Designing a minibinder for adenylate kinase isoenzyme F38B2.4

The target is adenylate kinase isoenzyme F38B2.4 from Chalcidoidea.

Target sequence: MKTVWIIGGPGCGKGTQCDRIIKNYGFVHLSSGDLLRDEVASGSPRGAELQELMSKGLFVPTDVVLSLIKERIEKAKAENPDTKGVLIDGYPRELEQGLQFEKDVCPVDLIIFFDVKNETLISRLLGRAAAAAVKRADDNEETIKKRIEIFNEKNGKIVEHYKDKCLRINAEGAVDAIFDQVSQALDKLLAS

Starting binder sequence: RRRRRFRFDELFDRFLLLLFQFDFSDDAEDRAEERLRRLAKNNGGYIYEDDFFEIIEFFFVNGR

In silico complex, binder last:
Amino acid sequence: MKTVWIIGGPGCGKGTQCDRIIKNYGFVHLSSGDLLRDEVASGSPRGAELQELMSKGLFVPTDVVLSLIKERIEKAKAENPDTKGVLIDGYPRELEQGLQFEKDVCPVDLIIFFDVKNETLISRLLGRAAAAAVKRADDNEETIKKRIEIFNEKNGKIVEHYKDKCLRINAEGAVDAIFDQVSQALDKLLAS
Amino acid sequence: RRRRRFRFDELFDRFLLLLFQFDFSDDAEDRAEERLRRLAKNNGGYIYEDDFFEIIEFFFVNGR
Repeated sequence: MKTVWIIGGPGCGKGTQCDRIIKNYGFVHLSSGDLLRDEVASGSPRGAELQELMSKGLFVPTDVVLSLIKERIEKAKAENPDTKGVLIDGYPRELEQGLQFEKDVCPVDLIIFFDVKNETLISRLLGRAAAAAVKRADDNEETIKKRIEIFNEKNGKIVEHYKDKCLRINAEGAVDAIFDQVSQALDKLLAS
Repeated sequence: RRRRRFRFDELFDRFLLLLFQFDFSDDAEDRAEERLRRLAKNNGGYIYEDDFFEIIEFFFVNGR
């Protein structure tokens, strides 16, 4: 079973690419946001802890996220022992999380980084906000720039440390052209 | 117990870090910000801390 991390900034289009990977390769998709939301919705003691952390403005402990990931991987392998890969989406968000994942779960086999220029991300995210008709353009742009800044700061350390496993894909272009590069990398990964 | 209130500007960096840490979708981030800014606008630029976290939790749970 191969382990793939998907990394990309806000507005990069990674969701569309993840959907295509799942459809064409049948990887198990683990979204850290979905895992956290499902745990909160379950009413478990761990879900209550996450709600309390959020109500106090505290960060999610890495061991909690990793436990959710490990449990979901084990469940997926039990449901389909022939699964060829796991797609980890939204984790790691910083270098220490990646190091801890490899220590506690398994080594990463491939990191796909959807690389988009800041200007393009801003334009895409402003377009989304305008379509929703929910806020003034200057407020939106300030928020968007800060979201991108947080991502770039954290992601830069991940990509630097993992450069030998990281495939940087220019995600400025058409969805099909981006997925062609993704498919080529995954075909190569699964042949090894 | 006295409810704490802040100007939304004072909570803005905390807002962004929480959304990042809990891996909000882009759409959920946009909707949460809009709701918080609107609530603050309707309350003289202020928002109660408990309302702030309640709204963030709401859009987290409902923001796949």

All structures and binding outcomes here are computational predictions, and none comes from an experiment.

1. Problem: What does I56P, in helix 3, do to the starting binder? Solution: Computed binding goes down sharply, so the starting design remains the parent, the best so far. Ile56 only grazes the target's Met54, yet the mutant has no reliable pose. Proline lacks a backbone amide hydrogen, so a disrupted helix is a likelier cause than the lost contact.

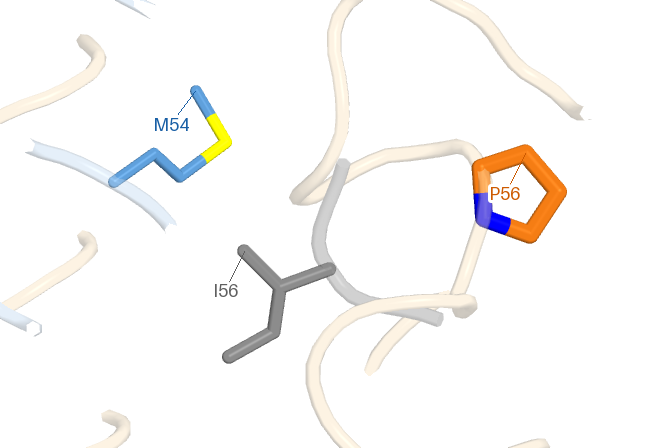
I56P laid onto the parent's pose near target Met54, with the old side chain gray, the new one orange and target residues blue. Throughout, dashed lines are the polar contacts of just the one model drawn; some don't hold up in repeat predictions, and the text doesn't count them.

2. Problem: How does L16Y, in helix 1, fare? Solution: The mutant ranks far lower and is dropped. Leu16 rests against the target's Lys146, Arg147 and Ile150, whereas with tyrosine the binder cannot be placed with confidence. The larger, rigid ring may not fit here.

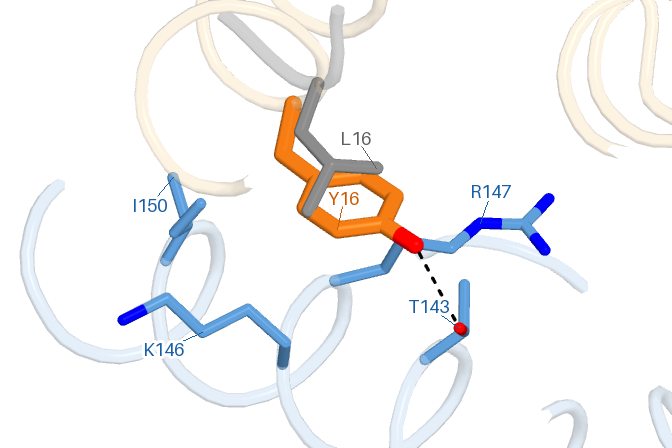
L16Y with target Thr143, Lys146, Arg147 and Ile150.

3. Problem: What follows from F53Q, in helix 3? Solution: Computed binding is about level, and the parent stays. Phe53 covers the target's Ser55, Lys56 and Gly57, while glutamine misses Gly57. Helix 1 also trades contacts: binder Leu18 shifts from target Gly57 to Met54, and binder Leu19 replaces Gln21 in bonding to target Arg93. Gains and losses may cancel.

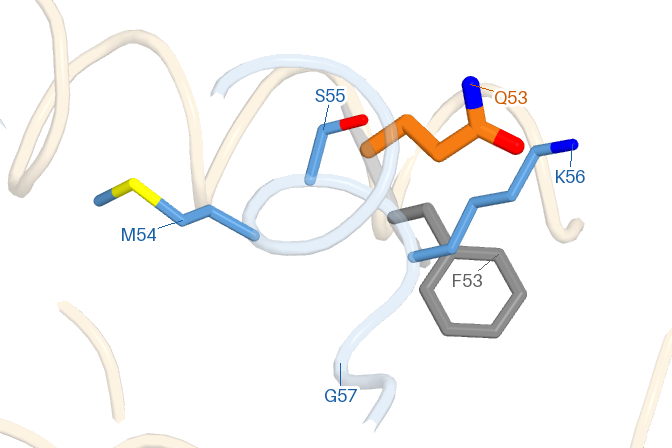
F53Q with target Met54, Ser55, Lys56 and Gly57.

4. Problem: What happens with L16E, in helix 1? Solution: Computed binding goes far down, and Leu16 is retained. The target's Lys146 and Arg147 might seem to invite an acid, but no dependable pose emerges. Leucine probably uses their hydrocarbon stems, together with Ile150, as a greasy surface that suits a carboxylate poorly.

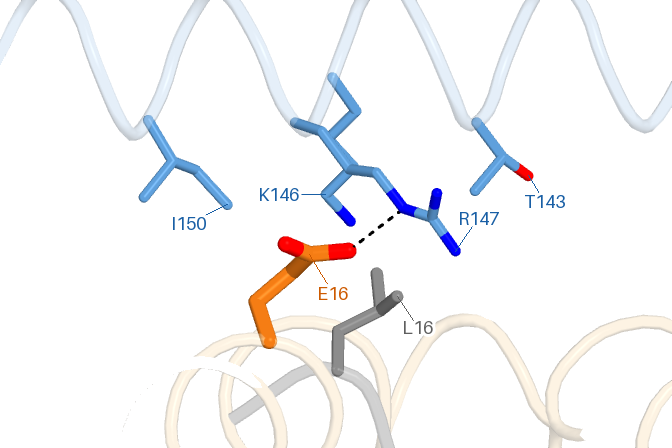
L16E with target Thr143, Lys146, Arg147 and Ile150.

5. Problem: Does E34Q, in helix 2, change the ranking? Solution: It hardly moves, so the replacement is not kept. Glutamate and glutamine both lean on the target's Val134, a contact that appears not to need the charge. Binder Asp26 stops packing against target Arg128, at no evident cost.

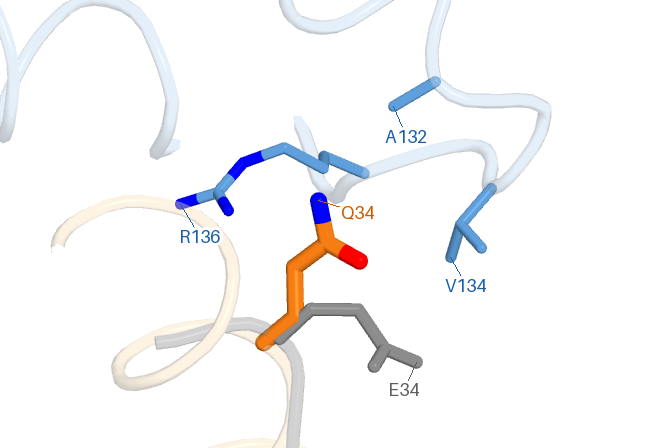
E34Q with target Ala132, Val134 and Arg136.

6. Problem: What do F12Y and F20G, both in helix 1, do together? Solution: The mutant ranks much lower, and neither is adopted. In the parent, Phe12 lies on the target's Thr143 and Lys146, and Phe20 on Arg93, Ile150 and Lys154. The mutant's pose is uncertain. Glycine removes a broad contact and tends to loosen helices, making it the likelier culprit, though the pair is not separated.

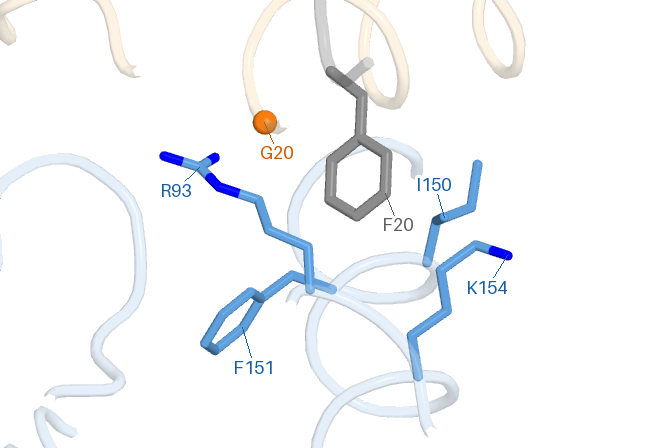
F20G with target Arg93, Ile150, Phe151 and Lys154.

7. Problem: What is the effect of E33D, in helix 2? Solution: Computed binding goes up, and this mutant becomes the parent. Like glutamate, aspartate touches and hydrogen-bonds to the target's Thr143. The gains lie nearby, where target Glu142 now meets binder Phe12 and forms a salt bridge with binder Arg37. The shorter acid may let these neighbors settle closer.

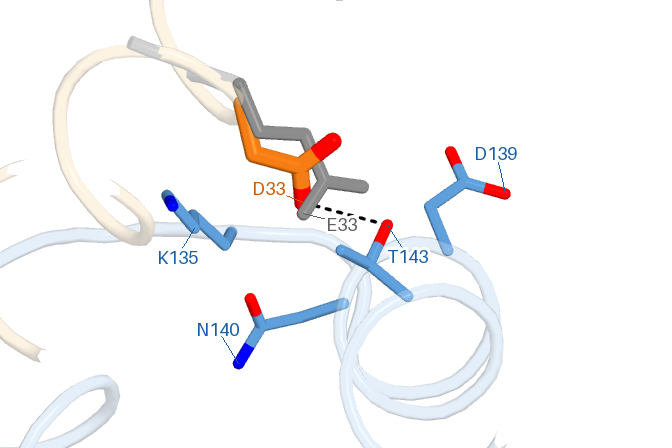
E33D with target Lys135, Asp139, Asn140 and Thr143.

8. Problem: How do F20M and F22D in helix 1 combine with E57Q in helix 3? Solution: Computed binding goes down steeply, and all are discarded. The parent sets Phe20 against the target's Arg93, Ile150 and Lys154, Phe22 against Met54 and Val60, and Glu57 against Gln51 and Met54. The mutant yields no trustworthy pose. A charge at the nonpolar site of Phe22 is plausibly costly, but any of the replacements could contribute.

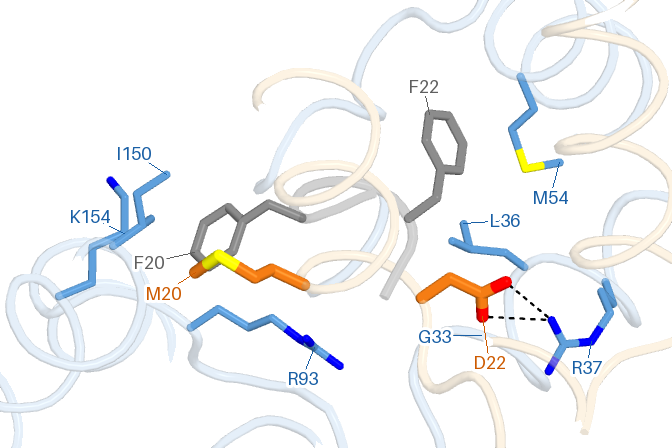
F20M and F22D with target residues including Met54, Arg93, Ile150 and Lys154.

9. Problem: Where does Q21N, in helix 1, rank? Solution: It ranks higher and is carried forward. Asparagine preserves the packing on the target's Phe59 and the main-chain hydrogen bond to Arg93, and adds a bond to the backbone of Val60. The shorter amide seems better placed for this. Along the same helix, Asp13 gains a salt bridge to target Lys146, Arg14 bonds to the backbone of target Gly57, and Leu17 reaches target Ile150.

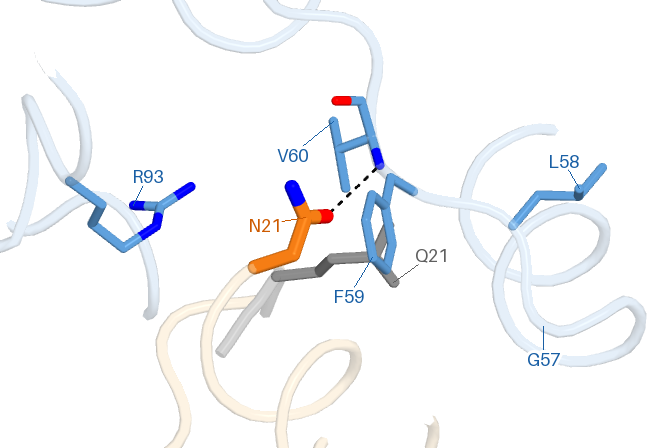
Q21N with target Gly57, Leu58, Phe59, Val60 and Arg93.

10. Problem: What comes of D23F, in the loop after helix 1? Solution: The mutant ranks far below the parent and is set aside. Asp23 hydrogen-bonds to the target's Ser32 and the backbone of Gly33, and sits against Arg93. Phenylalanine cannot supply those bonds and is probably too bulky for this polar spot. No convincing pose is found.

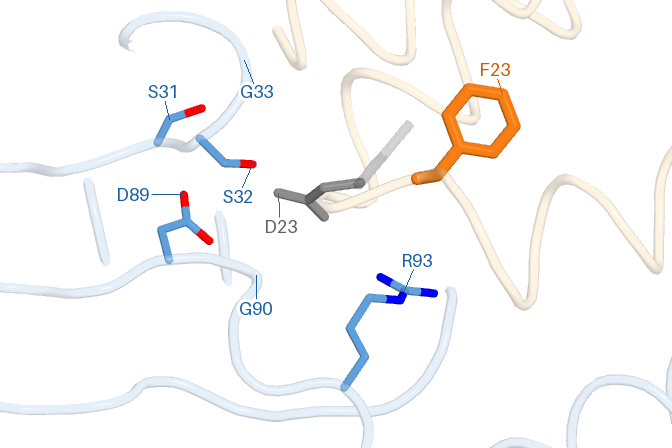
D23F with target Ser32, Gly33, Asp89 and Arg93.

11. Problem: How does computed binding respond to R14A, in helix 1? Solution: It goes down, so Arg14 stays. Arginine bonds to the backbone of the target's Gly57 and lies against Phe59, while alanine makes no lasting contact. Binder Asp13 and Leu17 also lose target Lys146 and Ile150, respectively, suggesting that the long side chain helps position the helix.

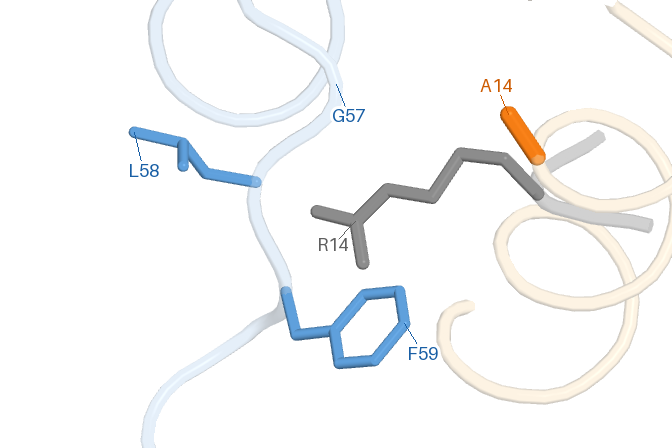
R14A with target Gly57, Leu58 and Phe59.

12. Problem: What results from D13Y and L16A in helix 1, with D23E in the following loop? Solution: This mutant ranks much lower, leaving the parent in place. Tyr13 exchanges a salt bridge to the target's Lys146 for packing on Ile150. Ala16 touches Lys146 and Arg147 but loses Ile150. Glu23 lies against Ser32, Gly90 and Arg93 without aspartate's hydrogen bonds, perhaps because it is too long. The blame cannot be divided among them.

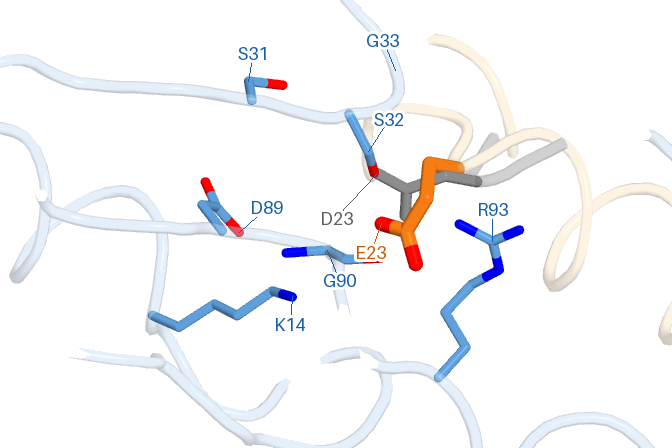
D23E with target Lys14, Ser32, Gly33, Gly90 and Arg93.

13. Problem: What about D23G alone, in that same loop? Solution: Computed binding goes down a long way, and Asp23 is kept. Glycine merely brushes the target's Gly33 and Arg37, and the hydrogen bonds to Ser32 and Gly33 vanish. Binder Asp13, Arg14 and Leu17 lose contacts too. Taken with phenylalanine and glutamate, this suggests a site that needs both aspartate's short reach and its bonding groups.

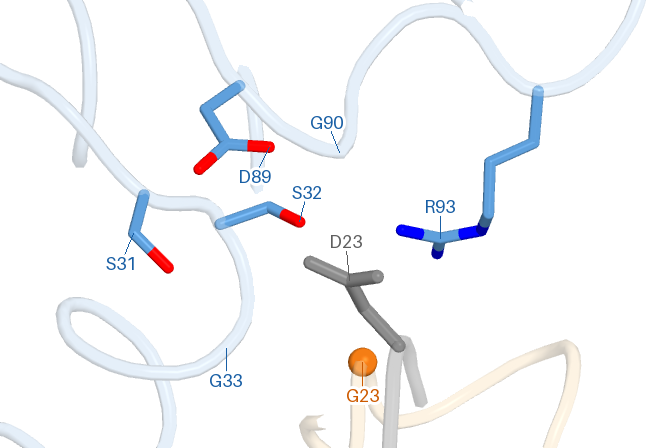
D23G with target Ser32, Gly33, Gly90 and Arg93.

14. Problem: How does F53Q fare in a parent that now carries Asp33 and Asn21? Solution: It ranks lower and is left behind. Glutamine touches the target's Ser55 and bonds to its backbone, but gives up the ring's contacts with Lys56 and Gly57. The earlier, neutral F53Q kept Lys56 and came with a reshuffling of helix 1 contacts, which may explain the difference. A replacement's effect can depend on its parent.

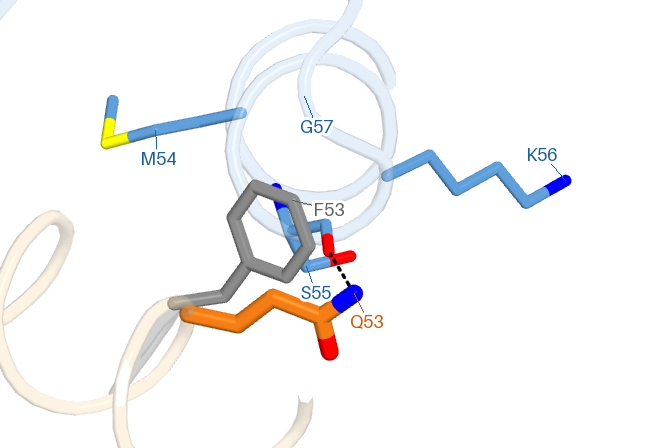
F53Q with target Met54, Ser55, Lys56 and Gly57.

15. Problem: What do L18T and F22Q in helix 1 do alongside I56E in helix 3? Solution: Computed binding goes down heavily, and none is kept. In the parent, Leu18 meets the target's Gly57 and Phe59, Phe22 meets Met54 and Val60, and Ile56 meets Met54. The mutant has no credible pose. Each replacement puts a polar group against this largely nonpolar patch, a likely cause, although their separate costs are unknown.

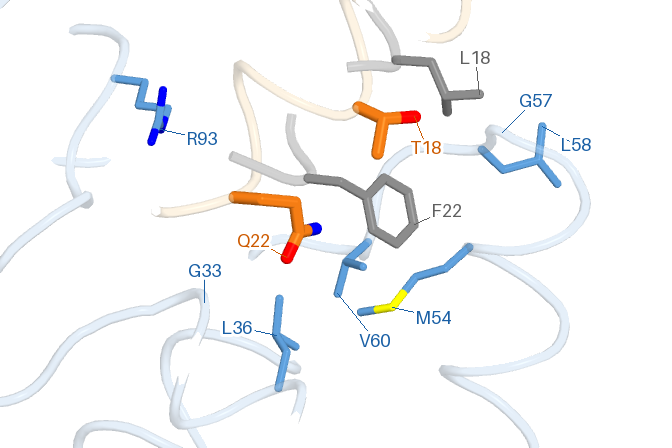
F22Q and L18T with target residues including Met54, Gly57, Leu58 and Val60.

16. Problem: How does the helix 1 pair F12I and F20Y compare with the parent? Solution: The mutant ranks higher and takes over as parent. Ile12 only skims the target's Thr143 and Lys146, though binder Leu16 now reaches Thr143. Tyr20 keeps the ring's packing on target Arg93, Ile150 and Lys154 and adds a hydrogen bond to the Arg93 backbone. Its hydroxyl is a plausible source of the gain, but neither replacement is tested alone.

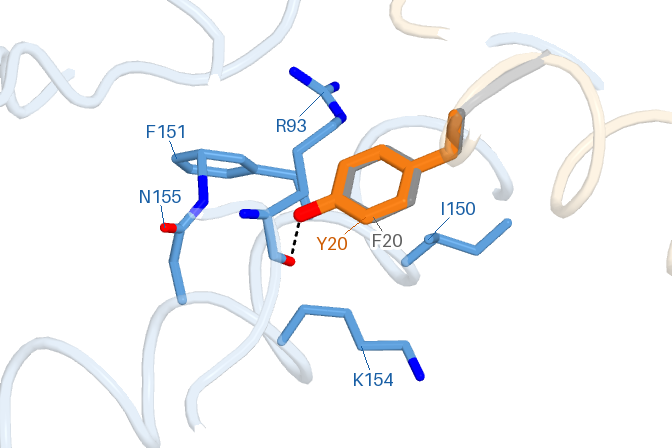
F20Y with target Arg93, Ile150, Phe151, Lys154 and Asn155.

17. Problem: What happens when F22W in helix 1 joins F52M and E57L in helix 3? Solution: Computed binding goes up, and all are carried forward. Phe22 touches the target's Met54 and Val60; tryptophan also reaches Leu36, Leu50, Leu53 and Phe59, and bonds to the backbone of Leu58. Leu57 lies on target Gln51 and Met54, where glutamate touched Met54 and Ser55. Position 52 has no steady target contact either way. Fuller filling of a hydrophobic pocket may explain the rise, though the credit belongs to the set.

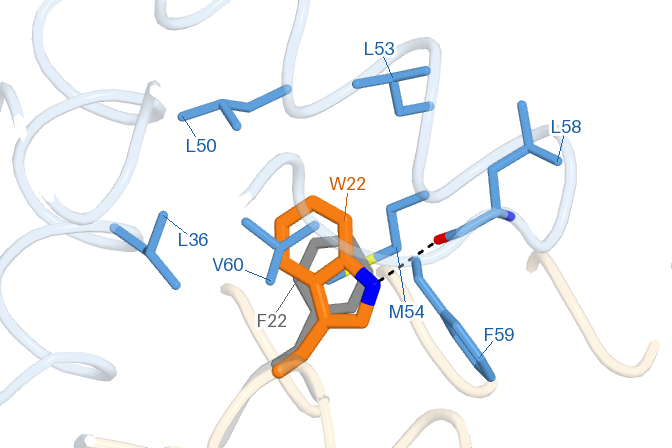
F22W with target Leu36, Leu50, Leu53, Met54, Leu58, Phe59 and Val60.

18. Problem: What is the outcome of I12L with R14N, both in helix 1? Solution: The mutant ranks lower, and the parent stands. Leu12 makes firmer contact with the target's Lys146, while Asn14 loses arginine's faint touch on Lys56 and Gly57. Farther away, binder Trp22 loses target Leu36, and binder Arg64 loses its salt bridge to target Asp34. The small local changes do not clearly explain the drop.

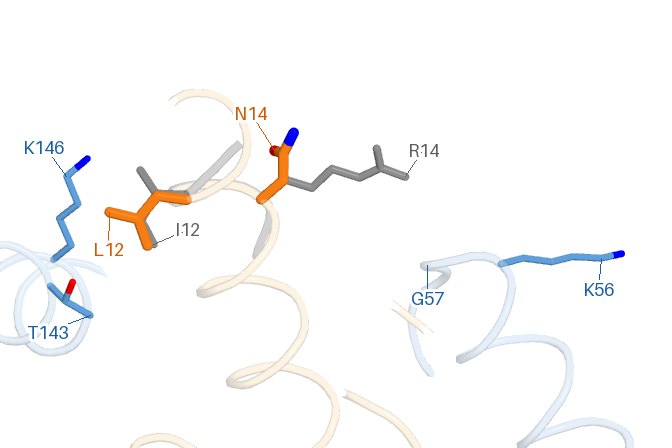
I12L and R14N with target Lys56, Gly57, Thr143 and Lys146.

The best design overall is mutant 17, which carries F12I, F20Y, Q21N, F22W, E33D, F52M and E57L. It ranks far higher than the start, and its interface is predicted with confidence.

Final binder sequence: RRRRRFRFDELIDRFLLLLYNWDFSDDAEDRADERLRRLAKNNGGYIYEDDMFEIILFFFVNGR

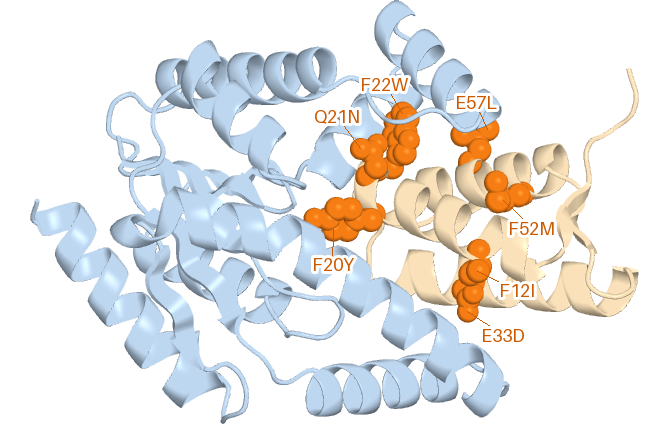
The whole final complex, with the target pale blue, the binder pale orange and side chains that differ from the start as orange spheres.

The predictions favor a binder anchored by positions 20 to 23. They prefer an aromatic ring at 20 against the target's Arg93, Ile150 and Lys154, with tyrosine also bonding to Asn155 in the final model. Next come a short amide at 21 for the backbone of target Val60, a large hydrophobic ring at 22 for the pocket around target Met54, and aspartate at 23 for target Ser32, Gly33 and Arg93.

Around this anchor, they favor leucine at 16, arginine at 14 and aspartate at 33. Nonpolar binder residues at 17, 18, 53, 56, 57 and 60 cover the target's surface around Met54 and Phe59. Binder Asp13, Asp26, Asp27, Glu29 and Asp30 pair with the target's Lys146, Arg128 and Arg147, though the acids at 26 to 30 are never varied. Position 34 accepts either glutamate or glutamine.

The predictions disfavor proline at 56, tyrosine or glutamate at 16, alanine at 14, and phenylalanine or glycine at 23. Glycine or methionine at 20, glutamate at 23 and polar replacements at 18, 22 or 56 also look risky, with the caution that each appears only alongside other changes.